Q: The target is a bacterial blue (type 1) copper domain-containing protein.

Target sequence: MMVFLLVNLGTIAYGCSEKAETVQKATYSNKLKKVNVDIKLFTFKPSLLEVPVGTTVIWTNGDAIEHSVTHGTPKKLGGAFDSGFFTKGQTFSFTFTEAGEYHYFCKRHNSMQGIIKVIPVP

Starting nanobody, numbered sequentially: QVQLVETGGGLVQAGGSLRLSCAASGRTFSTYIIAWFRQAPGTEREFVALIDEDGGTLYADSVKGRFVISRDNDKNMAYLQMNSLKSEDTAIYYCGAFRPSRWAGGGLEAKIQYWGQGTQVTVSS

Structure prediction before any mutation:
């Protein structure tokens, strides 16, 4: 992630006090745009996660049994992401660029469910 | 439609071993995930070990390396071999079963569809 310090020349690409504050917010947003979800004991932890648009969610499988992170429900696949099966210590990540509510589950273990609520950024 | 009965509990000296059995009724045992939980007096029930329908296993950190879970689908049995027992292992041990394909929320314990009545394990020092 690169922080662009803009020159103080009004509202174009150059910084002033307000633009410097905006750059800090964007920098903060980028630094805070990664969130972890642990897979442990057939459960996504947390199973309900609220994040702003632009967040990358990283799933780490802590179980010695393979799991998947698959968008949708067993009756209706959502199609936005599907990790395939991954094993202990492996990760899957996805960056959410559109606001919405994303249900997901493990294709092998439908009892494992999660929701990512992606909220607009002001 | 699944009944589970635990056997094999009892009194044992610290450092000793016990083998618990979970006998299941019904024809579809092989489709269930089997998990052992335990509850000591004044505590919440806690996960011990799990064996899935394909033989994959998970263990709580407190028992890893000491306990071994297994299953025999022909006999509708699951087993928990408990070695190197400690006083902290004293509890009522429950087996539970759930189908992995059933849509359910919550943590592992909340997914259990059928519970046994429990068997007491007491580890004396």
């Amino acid at each position: 992630m690169m922080v662009f310090l803009l020159v103080n020349l009004g509202t174009i690409a150059y910084g002033c006090s307000e633009k410097a504050e905006t750059v800090q917010k964007a920098t903060y947003s980028n630094k805070l745009k990664k969130v972890n979800v642990d897979i442990k004991l057939f459960t996504f932890k947390p199973s309900l996660l609220e994040v702003p648009v632009g967040t990358t969610v990283i799933w780490t499988n802590g179980d010695a049994i393979e799991h998947s992170v698959t968008h949708g429900t067993p009756k209706k696949l959502g199609g936005a992401f599907d990790s395939g099966f991954f094993t202990k210590g492996q990760t899957f990540s996805f960056t959410f660029t559109e606001a919405g509510e994303y249900h997901y589950f493990c294709k092998r273990h439908n009892s494992m469910q999660g929701i990512i609520k992606v909220i607009p950024v002001p | 439609q699944v009944q589970l009965v635990e056997t094999g509990g009892g009194l044992v000296q610290a450092g000793g071993s016990l083998r618990l059995s979970c006998a299941a009724s019904g024809r579809t045992f092989s489709t269930y995930i089997i998990a052992w939980f335990r509850q000591a007096p004044g505590t919440e029930r806690e996960f011990v070990a799990l064996i899935d329908e394909d033989g994959g296993t998970l263990y709580a950190d407190s028992v890893k390396g000491r306990f071994v879970i297994s299953r025999d689908n022909d006999k509708n049995m699951a087993y928990l071999q408990m070695n190197s027992l400690k006083s902290e292992d004293t509890a009522i041990y429950y087996c539970g079963a759930f189908r992995p394909s059933r849509w359910a929320g919550g943590g592992l314990e909340a997914k259990i569809q059928y519970w046994g009545q429990g068997t007491q394990v007491t580890v004396s020092s």

A: Every structure and outcome here is a computed prediction, with nothing measured in an assay.

Q: Tell me what mutating the binder's Lys111 to Tyr does to affinity.

A: It lowers predicted affinity sharply. In CDR3, Lys111 rests against the target's Ser111 and hydrogen-bonds to its backbone. With tyrosine, no reliable binding arrangement emerges, perhaps because the bulky ring fits poorly. The starting design stays.

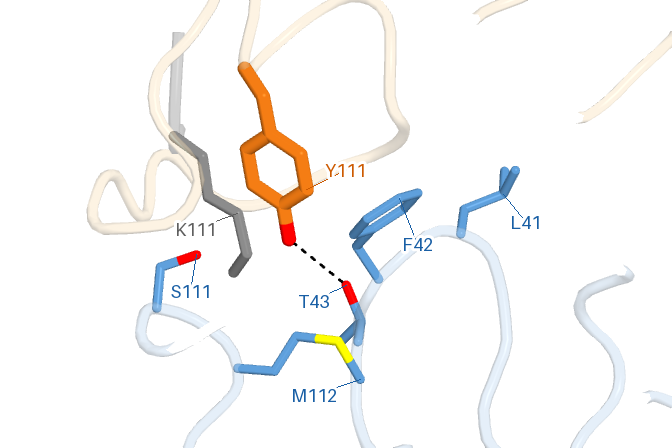
Lys111 to Tyr, with the old side chain gray, the new one orange, and target residues including Phe42 and Ser111 blue. Throughout, dashed lines are the polar contacts of just the one model drawn; the text follows the consensus of the predictions, so the two can differ.

Q: How does Ser101 to Lys affect the thermodynamic favourability of binding?

A: It is predicted to go up, making this the best design so far. Ser101, in CDR3, only grazes the target's Asn110, while lysine also brushes its Lys107 and Arg108. Such faint contacts, two with like charges, do not explain the gain.

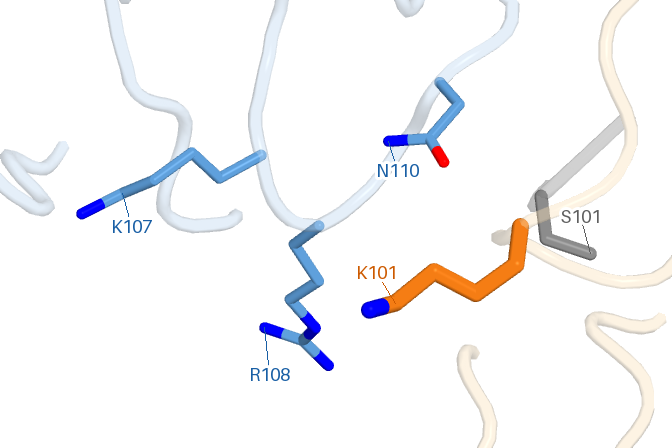
Ser101 to Lys, beside target Lys107, Arg108 and Asn110.

Q: If we add Thr57 to Val, Arg102 to Asp and Gly107 to Met, do we lose affinity?

A: Yes, predicted affinity falls steeply. The original residues only skim the target: Thr57 at Ala64 and Ile65, Arg102 at Asn110 and Ser111, and Gly107 at Thr43. The variant cannot be placed with confidence. Reversing a charge or losing a flexible glycine could disturb CDR3, but no mutation is isolated.

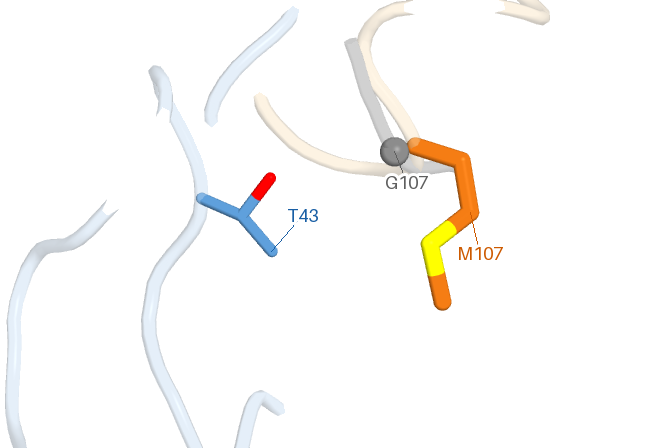
Gly107 to Met near target Thr43, with the variant laid onto the earlier pose.

Q: Do Gly56 to Leu, Pro100 to Ala and Gly106 to Arg strengthen the binder's hold?

A: No, modelled binding gets weaker. Leu56 packs against target Ile65, which glycine hardly reaches. Ala100 keeps proline's backbone hydrogen bond to target Asn110 and adds one to Ser111, while position 106 stays peripheral. However, the binder's Asp52 trades its Ile65 packing and its salt bridge with target Arg108 for a hydrogen bond to His109, which may outweigh the gains.

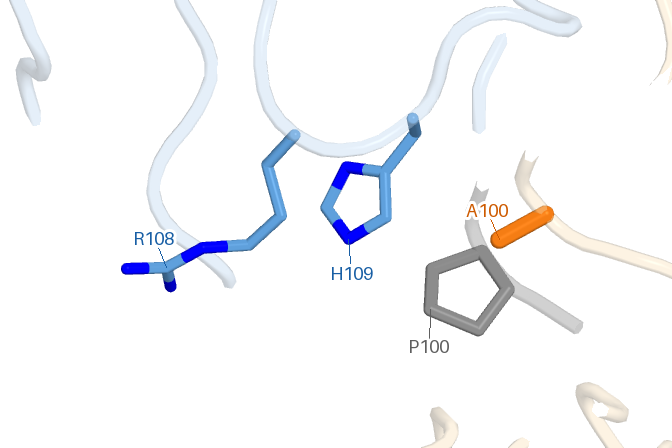
Pro100 to Ala, beside target Arg108 and His109.

Q: How would you characterise the impact of Leu58 to Arg on the bound state?

A: It is predicted to be strongly destabilised. Leu58, in CDR2, lies against target Leu41, Phe42 and Asp63, and arginine leaves no dependable pose. A long, positive side chain seems to suit this partly hydrophobic spot poorly, despite the nearby aspartate.

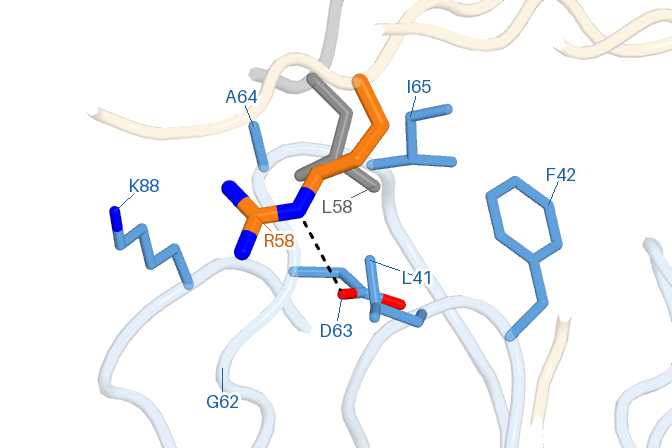
Leu58 to Arg, among target residues including Leu41, Phe42 and Asp63.

Q: Does the Lys111 to Leu variant bind less or more avidly than the best design so far?

A: Far less avidly, by prediction. In the current design, Lys111 packs against target Phe42 and Ser111 and hydrogen-bonds to the Phe42 backbone. Leucine yields no trustworthy complex, possibly because it brings branched bulk without offering that bond.

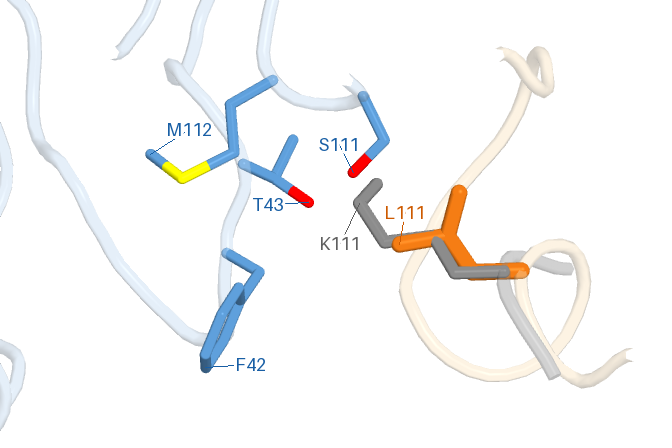
Lys111 to Leu, with target Phe42, Thr43, Ser111 and Met112.

Q: Tell me what Asp52 to Glu does to affinity.

A: It leaves predicted affinity about the same, so Asp52 stays. Either acid at this CDR2 position packs against target Ile65 and forms a salt bridge with Arg108. The longer glutamate also hydrogen-bonds to target His109, without evident benefit.

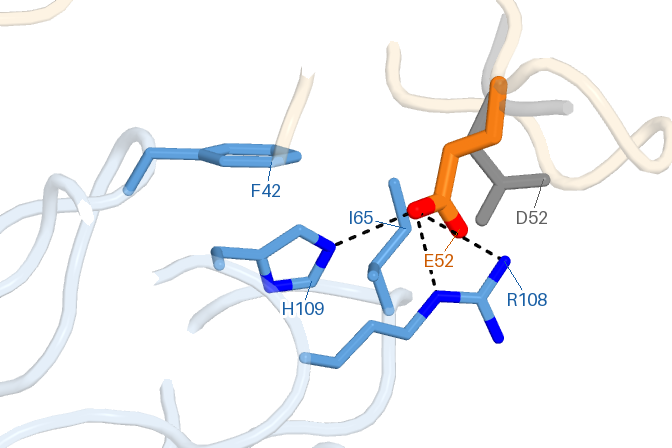
Asp52 to Glu, with target Phe42, Ile65, Arg108 and His109.

Q: How is the favourability of binding affected by Gly56 to Asn, Pro100 to Leu and Arg102 to Glu?

A: It drops a long way in the prediction. Beforehand, Pro100 makes a backbone hydrogen bond with target Asn110, and the other two make only glancing contact. Afterwards, the binder's placement is uncertain. Losing proline's rigidity or reversing the charge might reshape CDR3, though the effects cannot be separated.

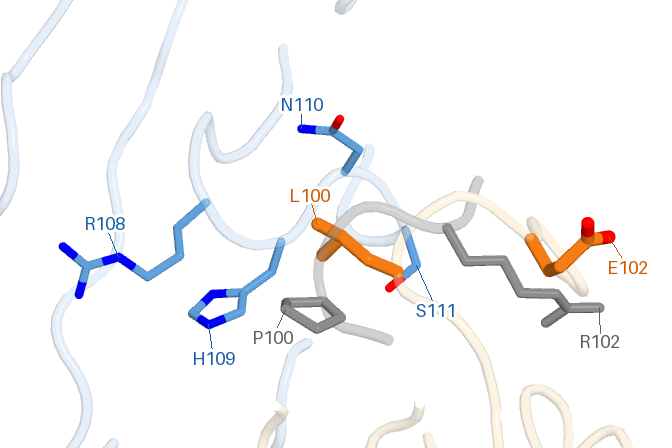
Pro100 to Leu and Arg102 to Glu, along target Arg108, His109, Asn110 and Ser111.

Q: If we make Ile33 to Thr, Leu58 to Lys and Pro100 to Lys, do we lose affinity?

A: Yes, a large loss is expected. Ile33 in CDR1 and Leu58 both press on target Phe42, while Pro100 bonds to the Asn110 backbone. No convincing pose remains. Putting more polar side chains around that aromatic ring is one plausible cause.

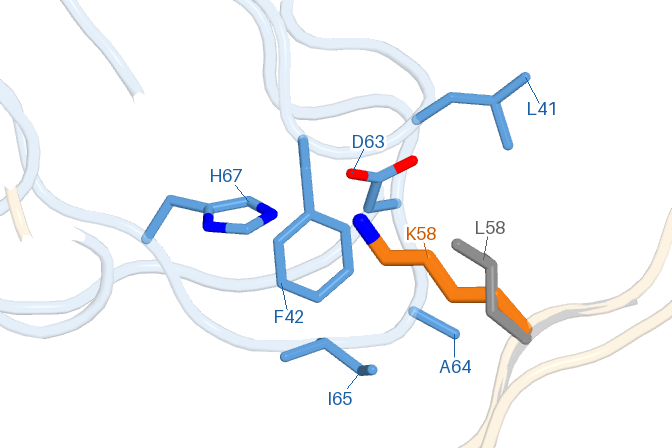
Leu58 to Lys, overlaid on the earlier pose, near target Leu41, Phe42 and Asp63.

Q: Does Leu50 to Ser strengthen the hold on the target?

A: No, computed binding gets much weaker. Leu50, in CDR2, packs against target Phe42, which the small, polar serine scarcely reaches. The binder's Lys111 also loses its packing on Phe42, and Asp52 its packing on Ile65, although Pro100 gains a backbone hydrogen bond to target Ser111. This single mutation suggests that Phe42 needs hydrophobic cover from position 50.

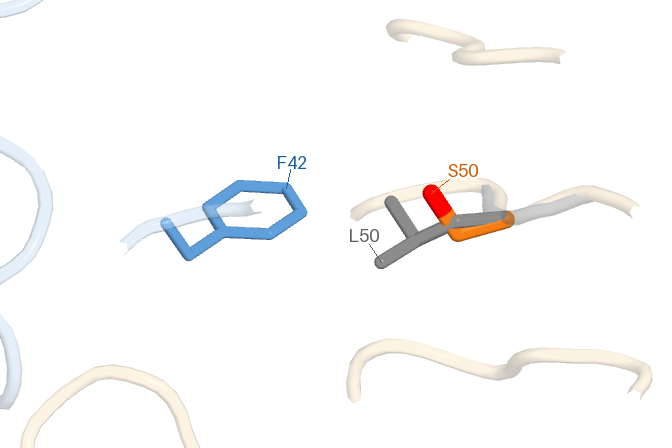
Leu50 to Ser beside target Phe42, with the old binder laid onto the new pose.

Q: What is the impact of Lys111 to Glu on the bound state?

A: The modelled bound state is greatly destabilised, with no reliable pose. Lysine can donate a hydrogen bond to the backbone carbonyl of target Phe42. A carboxylate cannot, and may instead be repelled by that oxygen.

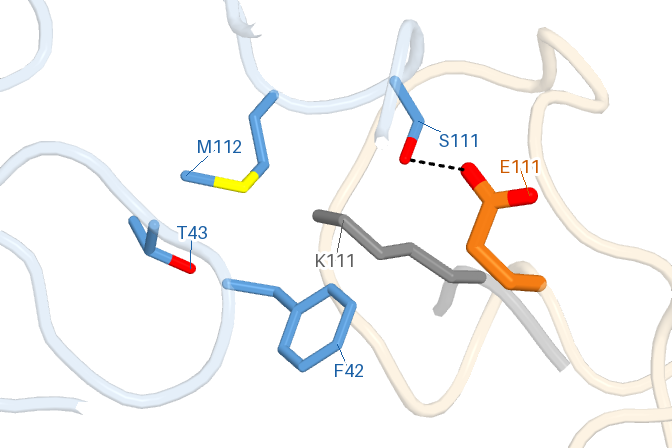
Lys111 to Glu, with target Phe42, Thr43, Ser111 and Met112.

Q: Does a variant with Ile33 to Trp, Leu58 to Ile and Leu108 to Tyr bind less or more avidly?

A: Much less avidly, the prediction says. Ile33 and Leu58 sit against target Phe42, and the binder's Leu108 lightly touches Leu41, Phe42 and Thr43. The variant has no well-defined placement. Two large rings and a differently branched side chain may crowd this patch, but their individual effects are unknown.

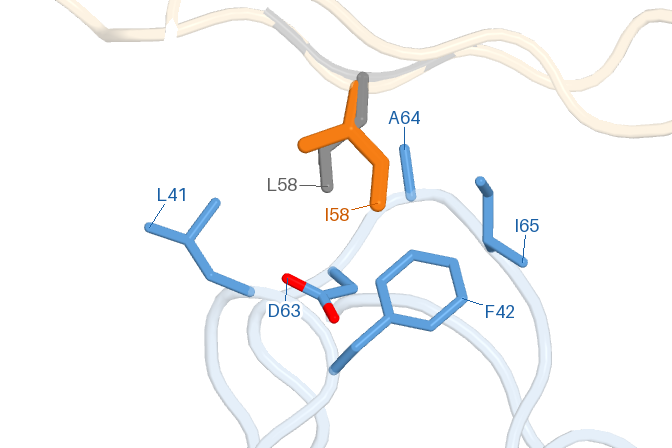
Leu58 to Ile, overlaid on the earlier pose, near target Leu41, Phe42 and Ile65.

Q: Tell me what Leu58 to Lys, Pro100 to Tyr and Ala104 to Ile do to affinity.

A: They lower predicted affinity greatly. Leu58's packing, Pro100's backbone bond and Ala104's slight contact with target Ser111 give way to an uncertain pose. That fits position 58 disfavouring positive side chains, although added bulk in CDR3 could also be responsible.

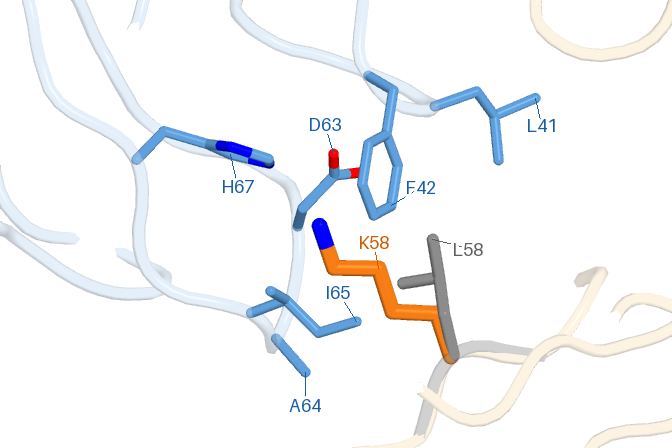
Leu58 to Lys, superposed on the earlier pose, with target residues including Phe42, Asp63 and Ile65.

Q: How is the favourability of binding affected by Leu58 to Glu, Trp103 to Asn and Lys111 to Ala?

A: It is predicted to go up, and all three join Lys101 in the best design so far. Glu58 gives up leucine's packing on target Leu41 and Phe42 to lie along Asp63, Ala64 and Ile65, hydrogen-bonding to the backbone of the last two. Those bonds may outweigh the like charge of Asp63.

Where Trp103 packs against target Gln113, Asn103 hydrogen-bonds to it and rests on Pro74. Ala111 loses lysine's Phe42 contacts and only brushes target Ser111. Elsewhere, the binder's Arg102 gains a backbone bond with Ser111, and Ile33 stops packing on Phe42. This variant alone cannot show which mutation helps.

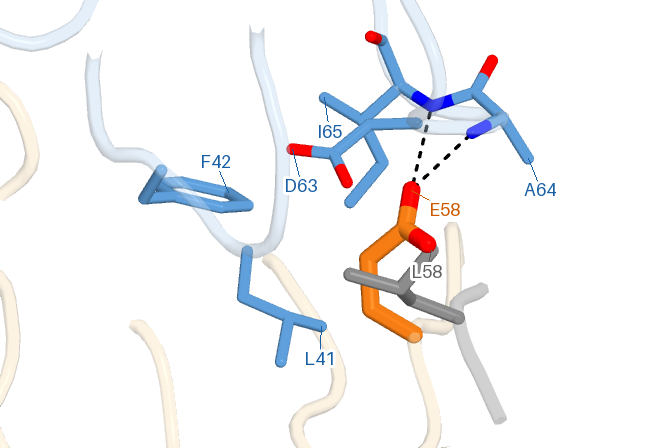
Leu58 to Glu, with target Leu41, Phe42, Asp63, Ala64 and Ile65.

Q: If we change Glu58 back to Leu, do we lose affinity?

A: Yes, predicted affinity falls heavily, so Glu58 stays. Leucine packs only against target Leu41, and its side chain cannot bond to the backbone of Ala64 and Ile65. This isolates glutamate as important alongside Asn103 and Ala111, probably because its carboxylate accepts hydrogen bonds from that loop's backbone amides, as arginine, lysine and isoleucine side chains cannot.

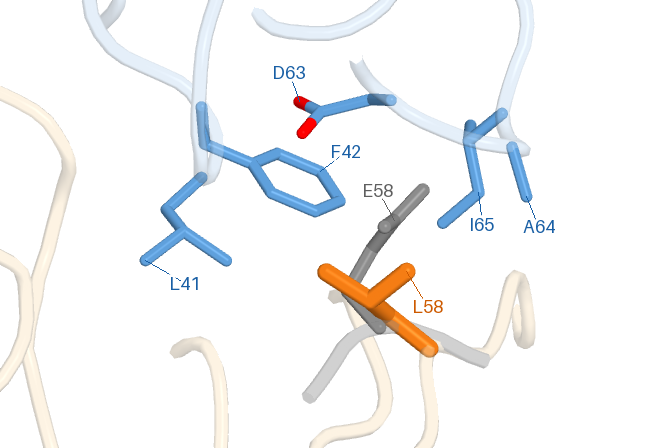
Glu58 to Leu, with target Leu41, Phe42, Asp63, Ala64 and Ile65.

Q: Does Tyr59 to Gly strengthen the binder's hold?

A: No, modelled binding stays roughly where it is, and Tyr59 is retained. Either residue at this CDR2 position only grazes target Leu41, so the ring appears to contribute little to the interface.

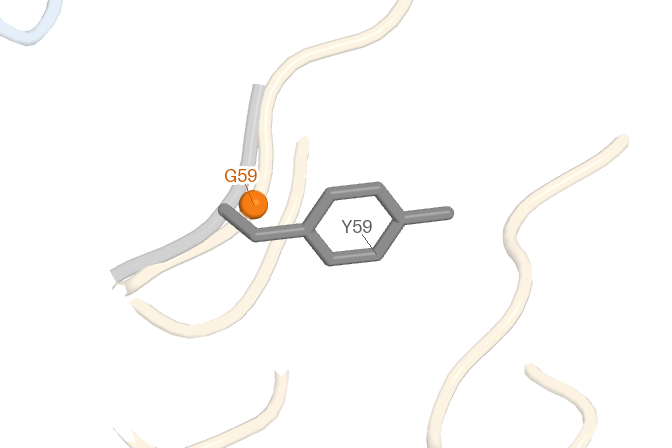
Tyr59 to Gly, with no target residue close enough to be drawn.

Q: How would you characterise the impact of Asn103 to Tyr on the bound state?

A: Its predicted stability is essentially unaltered, so Asn103 stays. Tyrosine keeps the contact with target Pro74 and exchanges the Gln113 hydrogen bond for packing against Asn110 and Gln113. The binder's Lys101 also gains a backbone hydrogen bond to Asn110. The gains and the loss seem to balance.

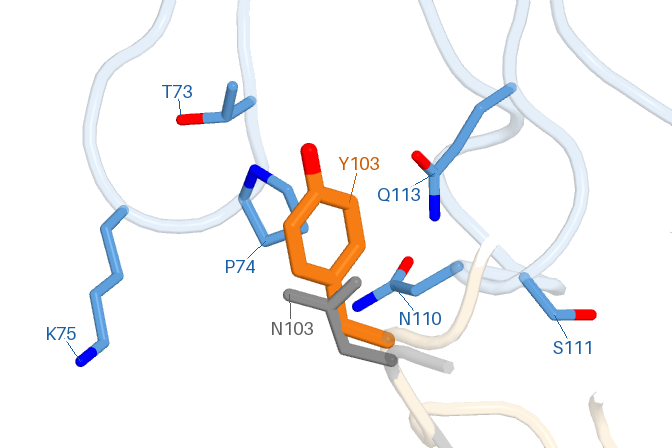
Asn103 to Tyr, among target residues including Pro74, Asn110 and Gln113.

Q: With Gly56 to Tyr, Arg102 to Ser and Gly106 to Tyr, does the nanobody bind less or more avidly?

A: Less avidly, as computed, so none is kept. Tyr56 packs against target Ile65 and Tyr106 against Gln113, whereas the glycines make little contact. But Ser102 lacks Arg102's backbone hydrogen bonds with target Ser111, and Asn103 comes off Pro74, even as Lys101 gains a backbone bond to Asn110. A shift in CDR3 may cost more than the new contacts return.

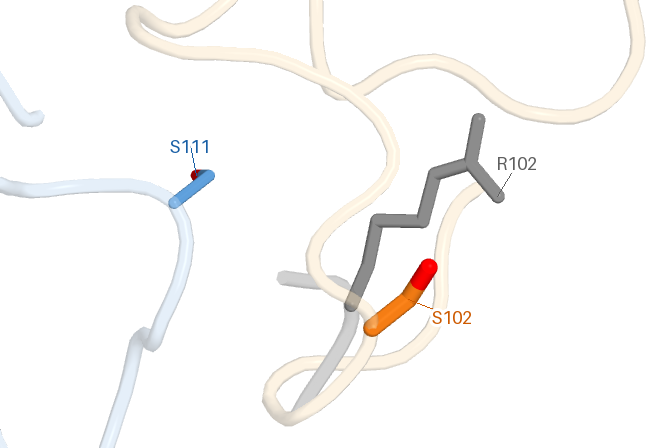
Arg102 to Ser, beside target Ser111.

Q: Which design is best overall?

A: The one carrying Leu58 to Glu, Ser101 to Lys, Trp103 to Asn and Lys111 to Ala. It is predicted to bind far better than the start, with moderate confidence in its interface.

Its sequence: QVQLVETGGGLVQAGGSLRLSCAASGRTFSTYIIAWFRQAPGTEREFVALIDEDGGTEYADSVKGRFVISRDNDKNMAYLQMNSLKSEDTAIYYCGAFRPKRNAGGGLEAAIQYWGQGTQVTVSS

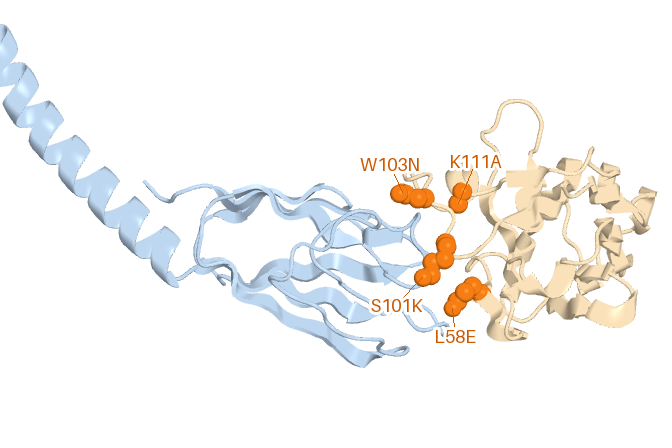
The whole final complex, with the target pale blue, the binder pale orange and the side chains that differ from the start as orange spheres.

Q: What does this target want from a binder?

A: The predictions favour hydrophobic cover for the target's Leu41 and Phe42. The binder's framework Phe47 covers the first, and its Leu50 and Leu108 the second, with the clearest evidence for Leu50.

They also favour an acidic CDR2. Glu58 hydrogen-bonds to the backbone of target Ala64 and Ile65, while Asp52, Glu53 and Asp54 form salt bridges with target Arg108. Glutamate serves about as well at 52.

In CDR3, they favour Lys101, which ends up packed against target Arg108, and a loop shape that lets Pro100, Arg102 and Ala104 make backbone hydrogen bonds with target Asn110 and Ser111. Position 103 takes asparagine or tyrosine against target Pro74 and Gln113.

The predictions argue against serine at 50, a positive side chain at 58, and tyrosine, leucine or glutamate at 111, where small alanine is accepted alongside Glu58 and Asn103. Every variant replacing Pro100, Arg102 or the glycines at 56, 106 and 107 also fares worse, though always with several mutations at once, so keeping those residues is a precaution.